The target, the plasmid stabilization system protein ParE from Prosthecobacter: MGKKIIIIPEAQVDLEEIAEFYEEQELGLGAEVYEFLETHIDALLITGGLHPIHHRMHRLVVLGRFPYFTVHYRLINDGIVVLMVLDQRRDPLYNLQKLRRII

The starting binder, a nanobody: QVQLQESGGGLVQPGGSLRLSCAASGLTISGKVMSWYRQAPGKERELVATTIADNANTQYADSVKGRFTISRDNAKNTVSLQMNSLKPEDTAVYYCNLLLSRGFENEQYWGQGTQVTVSS

The site lay along the target's helical residues from Phe36 to Thr47, together with Leu50, His51 and the strand and loop from Val61 to Arg65. Numbering is sequential along each chain and follows no antibody scheme. All structures and outcomes were computed rather than measured, with each effect judged by comparing scores for predicted interfaces.

In the binder's CDR2, Ile52 lay against target Thr39, His40 and Ala43, Thr50 against Thr47, and Gln59 against Thr47 and Leu50. Binder Asn57 touched target His40 and Leu63, hydrogen bonding to the former and to the backbone of the latter. From CDR3, Leu99 met target Asp42 and Ile46, and Asn106 met Leu45. Val33 of CDR1 and Leu47 of the framework covered target Ala43 and Ile46, respectively.

Trial 1 combined Gln59Met, Leu99Arg and Asn106Val, and was far inferior to the start by the score. Met59 kept the glutamine's partners, but Arg99 traded target Asp42 for Leu45, Val106 hardly reached Leu45, and binder Thr50 lost target Thr47. Looser packing may have been responsible, though no single replacement could be blamed.

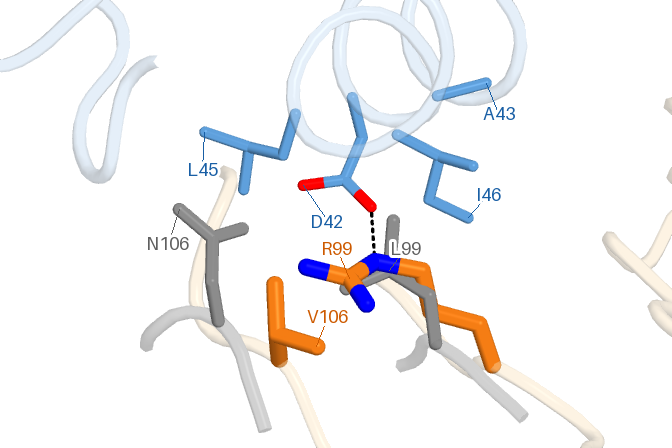
Leu99Arg and Asn106Val are shown with old side chains in gray, new ones in orange, and target Asp42, Leu45 and Ile46 in blue. Here and below, any dashes link polar atoms that lie close in one sampled model; the description keeps to bonds found in a majority of the models.

Trial 2 made Thr50Ser, Gln59Asp and Asn97Tyr, and the predicted effect was about neutral, so the start remained the running best. Asp59 hydrogen bonded to target His51, Tyr97 met target Ile46, and binder Asn57 bonded to the target's Val61 backbone. These gains were perhaps offset by lost packing on target Leu45 and Leu50, and by Ser50 only grazing the helix.

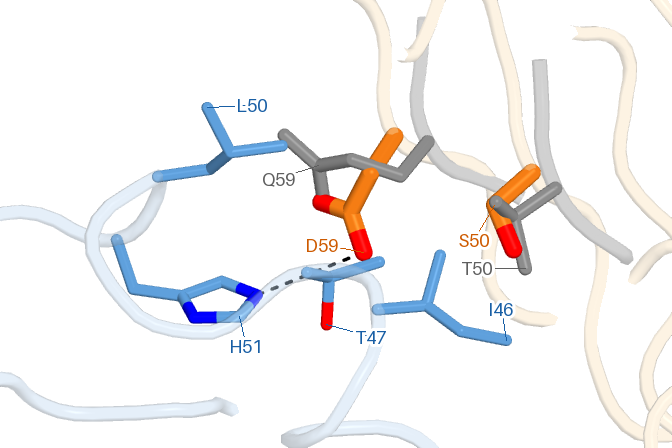
Gln59Asp and Thr50Ser appear beside target Ile46, Thr47, Leu50 and His51.

In trial 3, Asn57Tyr alone was predicted to bind far worse. The asparagine had bonded to target His40 and the Leu63 backbone, whereas the variant could not be placed reliably. A bulky ring probably could not reproduce the fit of that short amide.

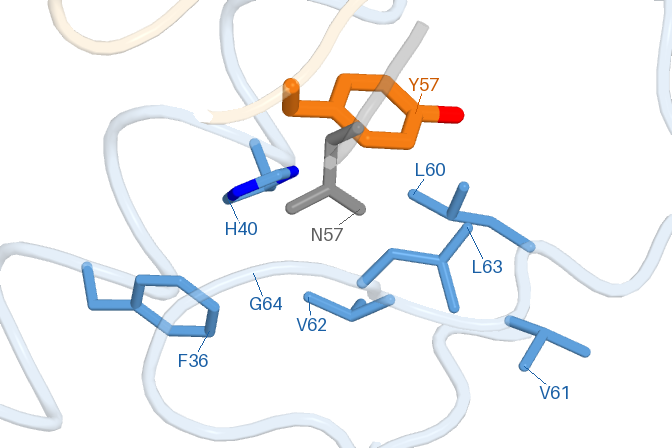
Asn57Tyr is drawn with target Phe36, His40 and Leu60 through Gly64.

Trial 4 paired Ala56Arg with Arg102Lys, and the predicted effect was negative. Arg56 rested on target Gly64, which alanine had only brushed, Lys102 grazed target Asp42, and binder Phe104 gained target Ile7, Glu38 and Ile41. These added contacts did not explain the decline.

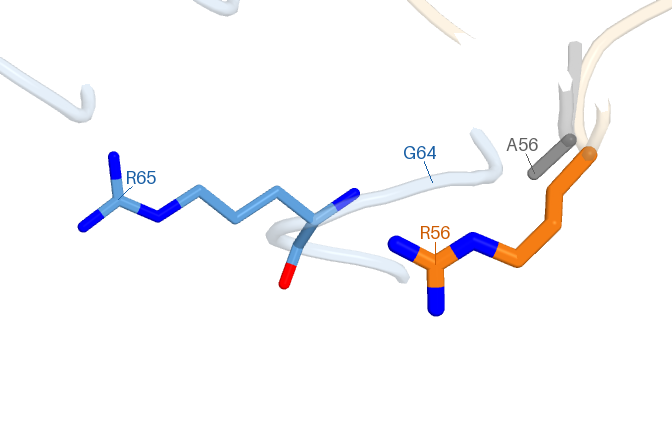
Ala56Arg is shown near target Gly64 and Arg65.

Ala53Tyr, in trial 5, was superior by the score and became the running best. Alanine had made no lasting contact, while tyrosine reached from CDR2 to target Phe36 and Thr39. Its ring likely helped by covering an aromatic patch beyond the reach of a methyl group.

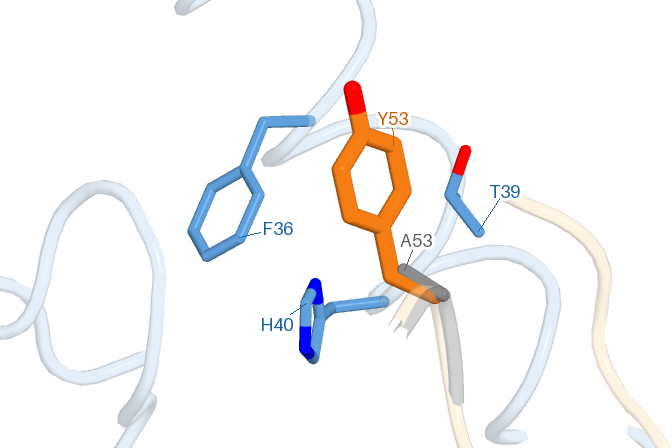
Ala53Tyr appears with target Phe36, Thr39 and His40.

With Leu99Gly and Ser101Asn, trial 6 was predicted to bind worse than the running best. Glycine gave up the leucine's packing against target Asp42, Leu45 and Ile46. Asn101 touched Asp42 but lacked the hydrogen bond that serine had made to it. Either CDR3 loss could have mattered.

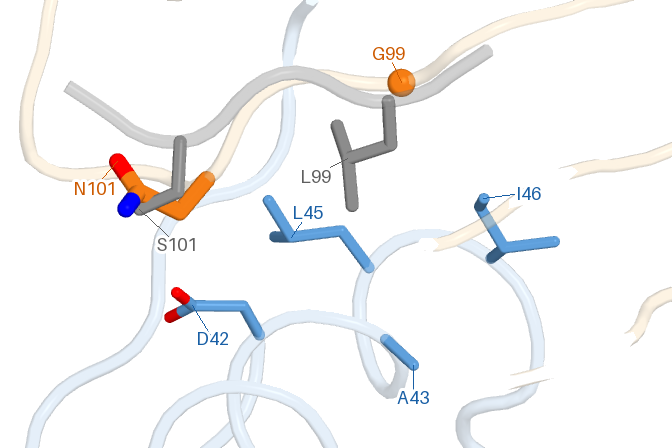
Leu99Gly and Ser101Asn are drawn beside target Asp42, Leu45 and Ile46.

Trial 7 introduced Thr50Leu and Asp54Thr, with a strongly negative predicted effect. Thr50 had sat against target Thr47, and Asp54 had skimmed target Gly64 and Arg65. Leucine may have crowded the helix, but the modelled complex was too uncertain to show a cause.

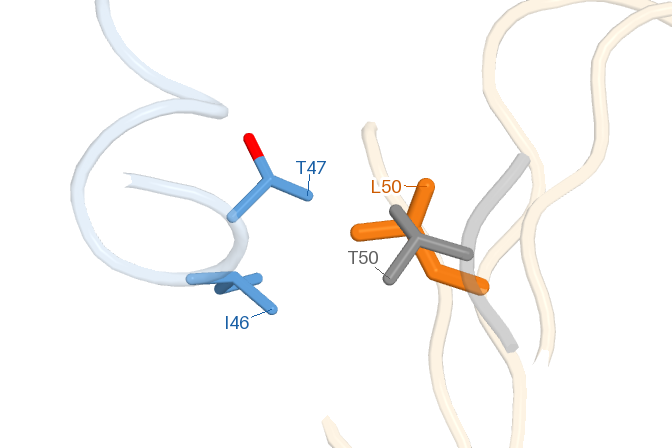
Thr50Leu is shown with target Ile46 and Thr47.

Ser35Arg and Ala56Glu made trial 8 far inferior by the score. In the running best, Ser35 had grazed target Ile46 and Ala56 had leaned on target Leu63. No dependable arrangement emerged for the variant, possibly because long, charged side chains suited these hydrophobic neighbours poorly.

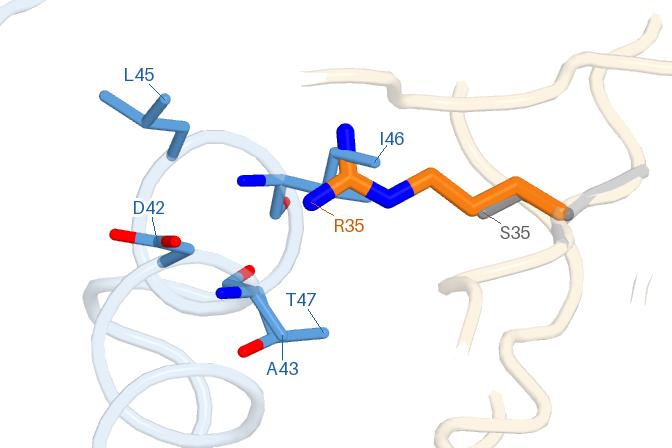
Ser35Arg is laid onto the earlier design's pose, near target Ala43, Ile46 and Thr47.

Trial 9 tested Tyr53Phe, which was predicted to bind worse. Both rings lay against target Phe36 and Thr39, so the contacts offered no explanation. Because the two residues differ only by a hydroxyl, that group apparently contributed something.

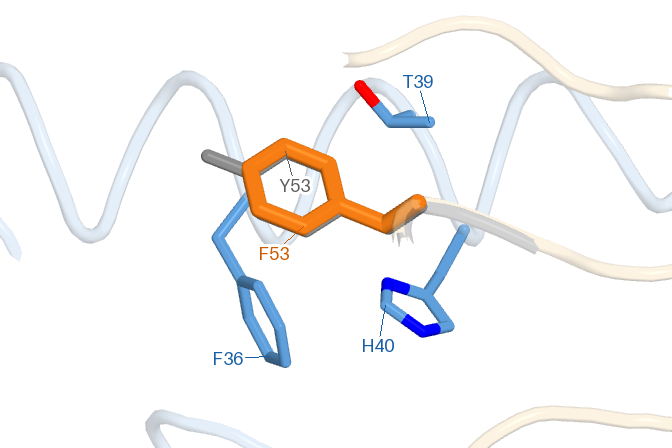
Tyr53Phe appears beside target Phe36, Thr39 and His40.

For Asp54Glu with Asn57Met, in trial 10, the predicted effect was large and negative. The binder had no trustworthy placement, so its new contacts were unknown. Methionine lacks the amide of the asparagine that had bonded to target His40 and Leu63, and trial 3 made position 57 the likelier cause.

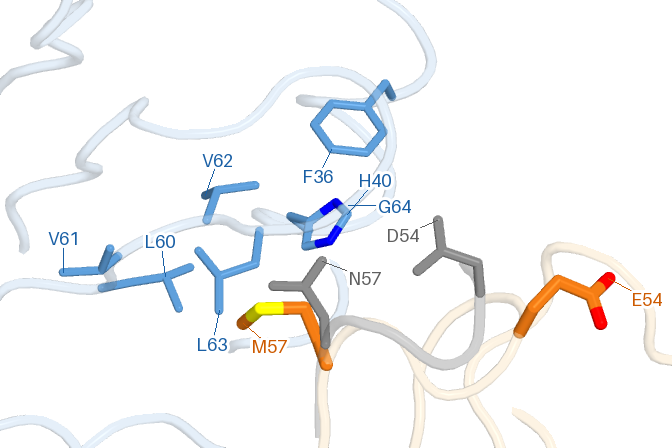
Asn57Met and Asp54Glu are shown with target Phe36, His40 and Leu60 through Gly64.

Trial 11 joined Ile52Val to Gln108Phe and was predicted to bind better, so both replacements were carried forward. The smaller valine still met target Thr39, His40 and Ala43. In CDR3, Phe108 reached target Ile46, where glutamine had made no stable contact. The extra hydrophobic packing plausibly helped, although neither replacement was tested alone. The gain came despite binder Asn57 losing its hydrogen bond to target His40.

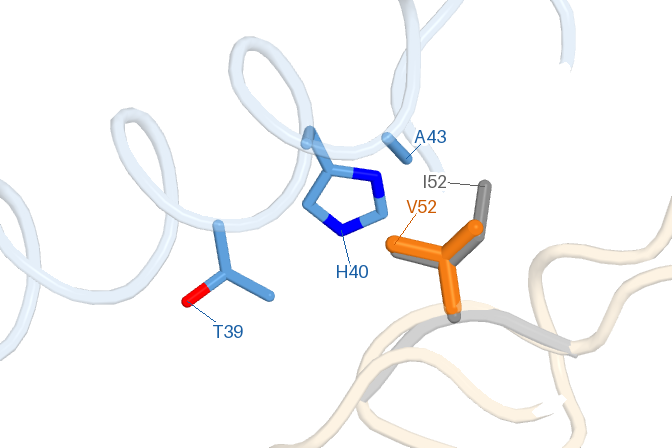
Ile52Val is drawn against target Thr39, His40 and Ala43.

Trial 12 brought together Val52Ala, Asn57Pro and Asn106Gly, and was far inferior by the score. Ala52 lost hold of the helix, Pro57 touched target Leu63 without the backbone hydrogen bond, and Gly106 scarcely met target Leu45. Binder Gln59 also left target Leu50. New contacts with target Ile5, Glu38 and Ile46 evidently did not compensate.

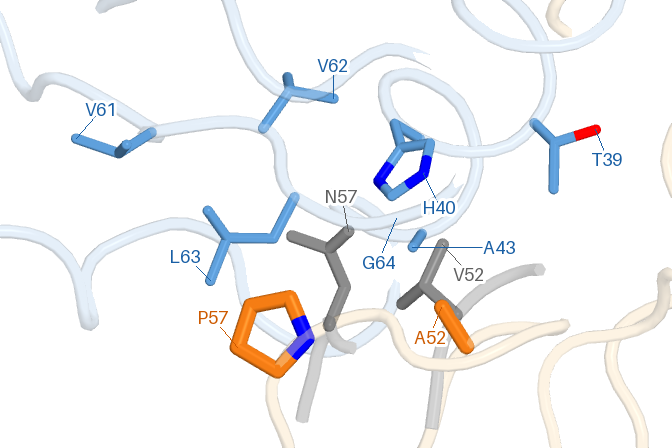
Asn57Pro and Val52Ala appear with target Thr39, His40, Ala43 and Leu63.

Thr50Ser, Val52Gln and Tyr53Phe, in trial 13, gave a design predicted to bind much worse. Gln52 hydrogen bonded to target His40 but left Thr39, Phe53 traded target Phe36 for His40, and Ser50 only brushed the helix. Binder Ala56 and Asn57 lost, respectively, their packing and hydrogen bond with target Leu63, and Gln59 lost target Leu50. Such scattered losses suggested that CDR2 had shifted as a whole.

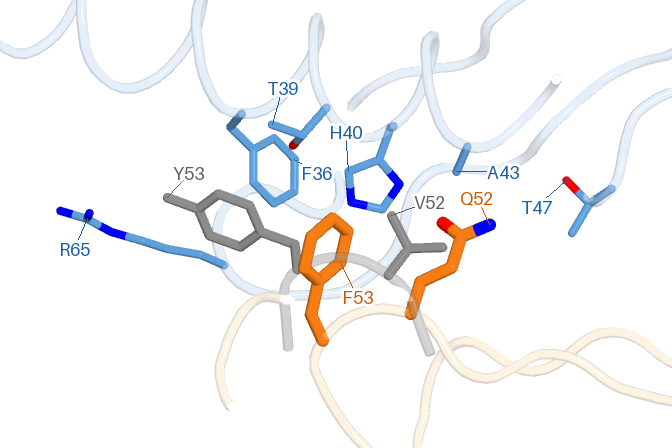
Val52Gln and Tyr53Phe are shown among target Phe36, Thr39, His40 and Ala43.

In trial 14, Ser101Thr came out about level by the score and was not kept. Serine by then made only slight contact with target Asp42, while threonine packed against it and formed a hydrogen bond. An extra bond thus did not guarantee a gain.

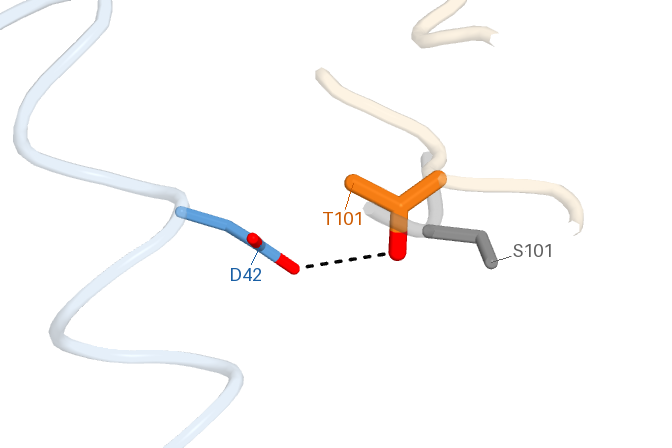
Ser101Thr is drawn next to target Asp42.

The replacements in trial 15 were Ser35Val and Asn97Val, and their predicted effect was negative. Val35 grazed target Ile46 as serine had, Val97 lost an equally faint contact, and binder Asp54 gained a hydrogen bond to the target's Arg65 backbone. These small changes left the outcome unexplained.

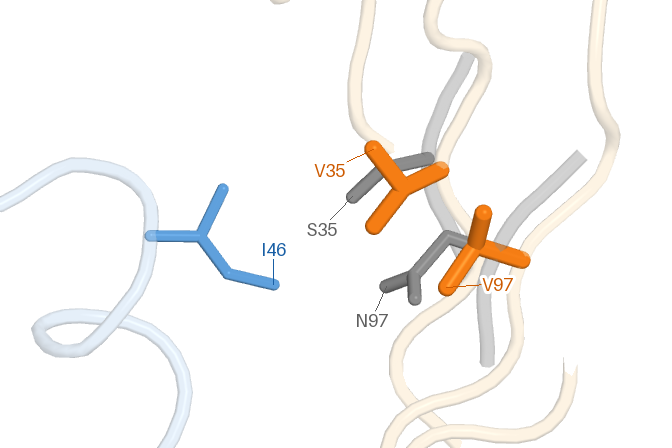
Ser35Val and Asn97Val appear near target Ile46.

Trial 16 combined Met34Ile, Ser101Arg and Glu107Thr, and the result, superior by the score, became the running best. Where serine had hardly reached target Asp42, Arg101 formed salt bridges with both Asp42 and Glu38 and lay along the latter. Binder positions 34 and 107 made no persistent contact before or after. Arginine's length and positive charge offered the likeliest explanation, though the trial did not isolate it.

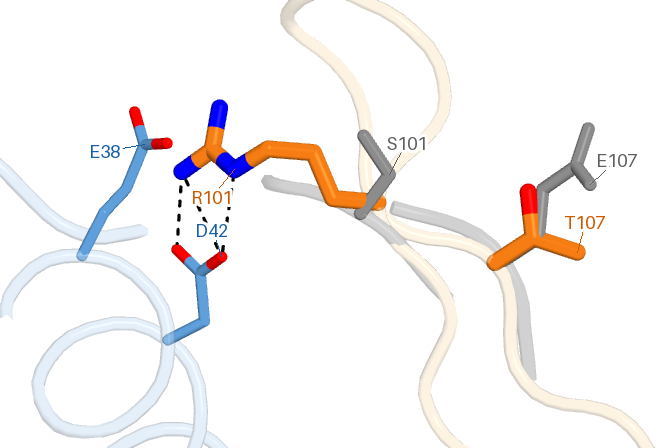
Ser101Arg and Glu107Thr are shown with target Glu38 and Asp42.

Gly31Pro, in trial 17, was predicted to bind worse. Glycine had skimmed target Thr39, and proline did the same while also brushing Glu35. The contacts explained little, but proline may have restricted the CDR1 backbone unfavourably.

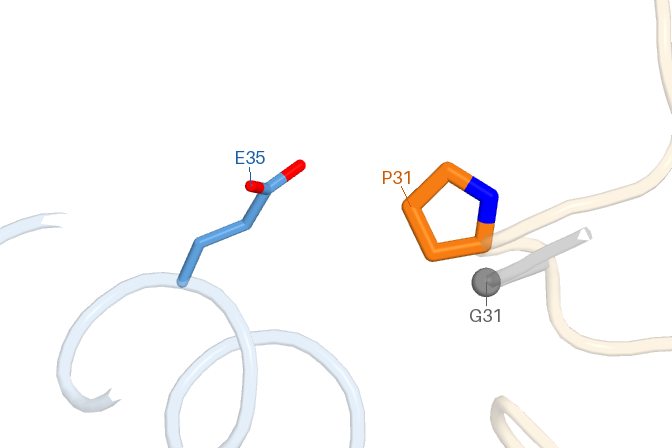
Gly31Pro is drawn near target Glu35.

The overall best was the design from trial 16, carrying Met34Ile, Ile52Val, Ala53Tyr, Ser101Arg, Glu107Thr and Gln108Phe. It was predicted to bind far better than the start, and its interface was modelled with confidence.

Its sequence: QVQLQESGGGLVQPGGSLRLSCAASGLTISGKVISWYRQAPGKERELVATTVYDNANTQYADSVKGRFTISRDNAKNTVSLQMNSLKPEDTAVYYCNLLLRRGFENTFYWGQGTQVTVSS

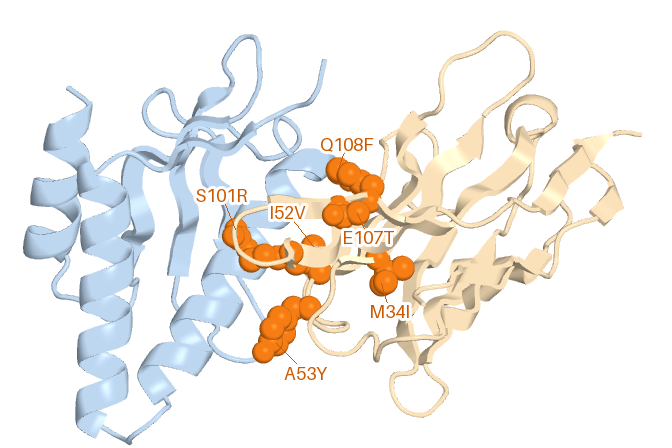
The whole final complex shows the target in pale blue and the binder in pale orange, with side chains that differ from the start as orange spheres.

Against this target, the predictions favored a closely fitted CDR2. That meant a branched hydrophobic residue at binder position 52 against target Thr39, His40 and Ala43, tyrosine at 53 beside target Phe36, and asparagine at 57 bonding to the target's Leu63 backbone, supported by binder Thr50, Ala56 and Gln59. In CDR3, on evidence from combined replacements, they favored Leu99 and Phe108 around target Ile46, Asn106 against target Leu45, and a long, positive side chain at 101 facing target Glu38 and Asp42. They disfavored replacing binder Asn57, removing the hydroxyl of Tyr53 and putting proline at 31. Less certainly, they also argued against cutting binder positions 52 and 99 down to alanine and glycine, respectively, and against long, charged side chains at 35 and 56.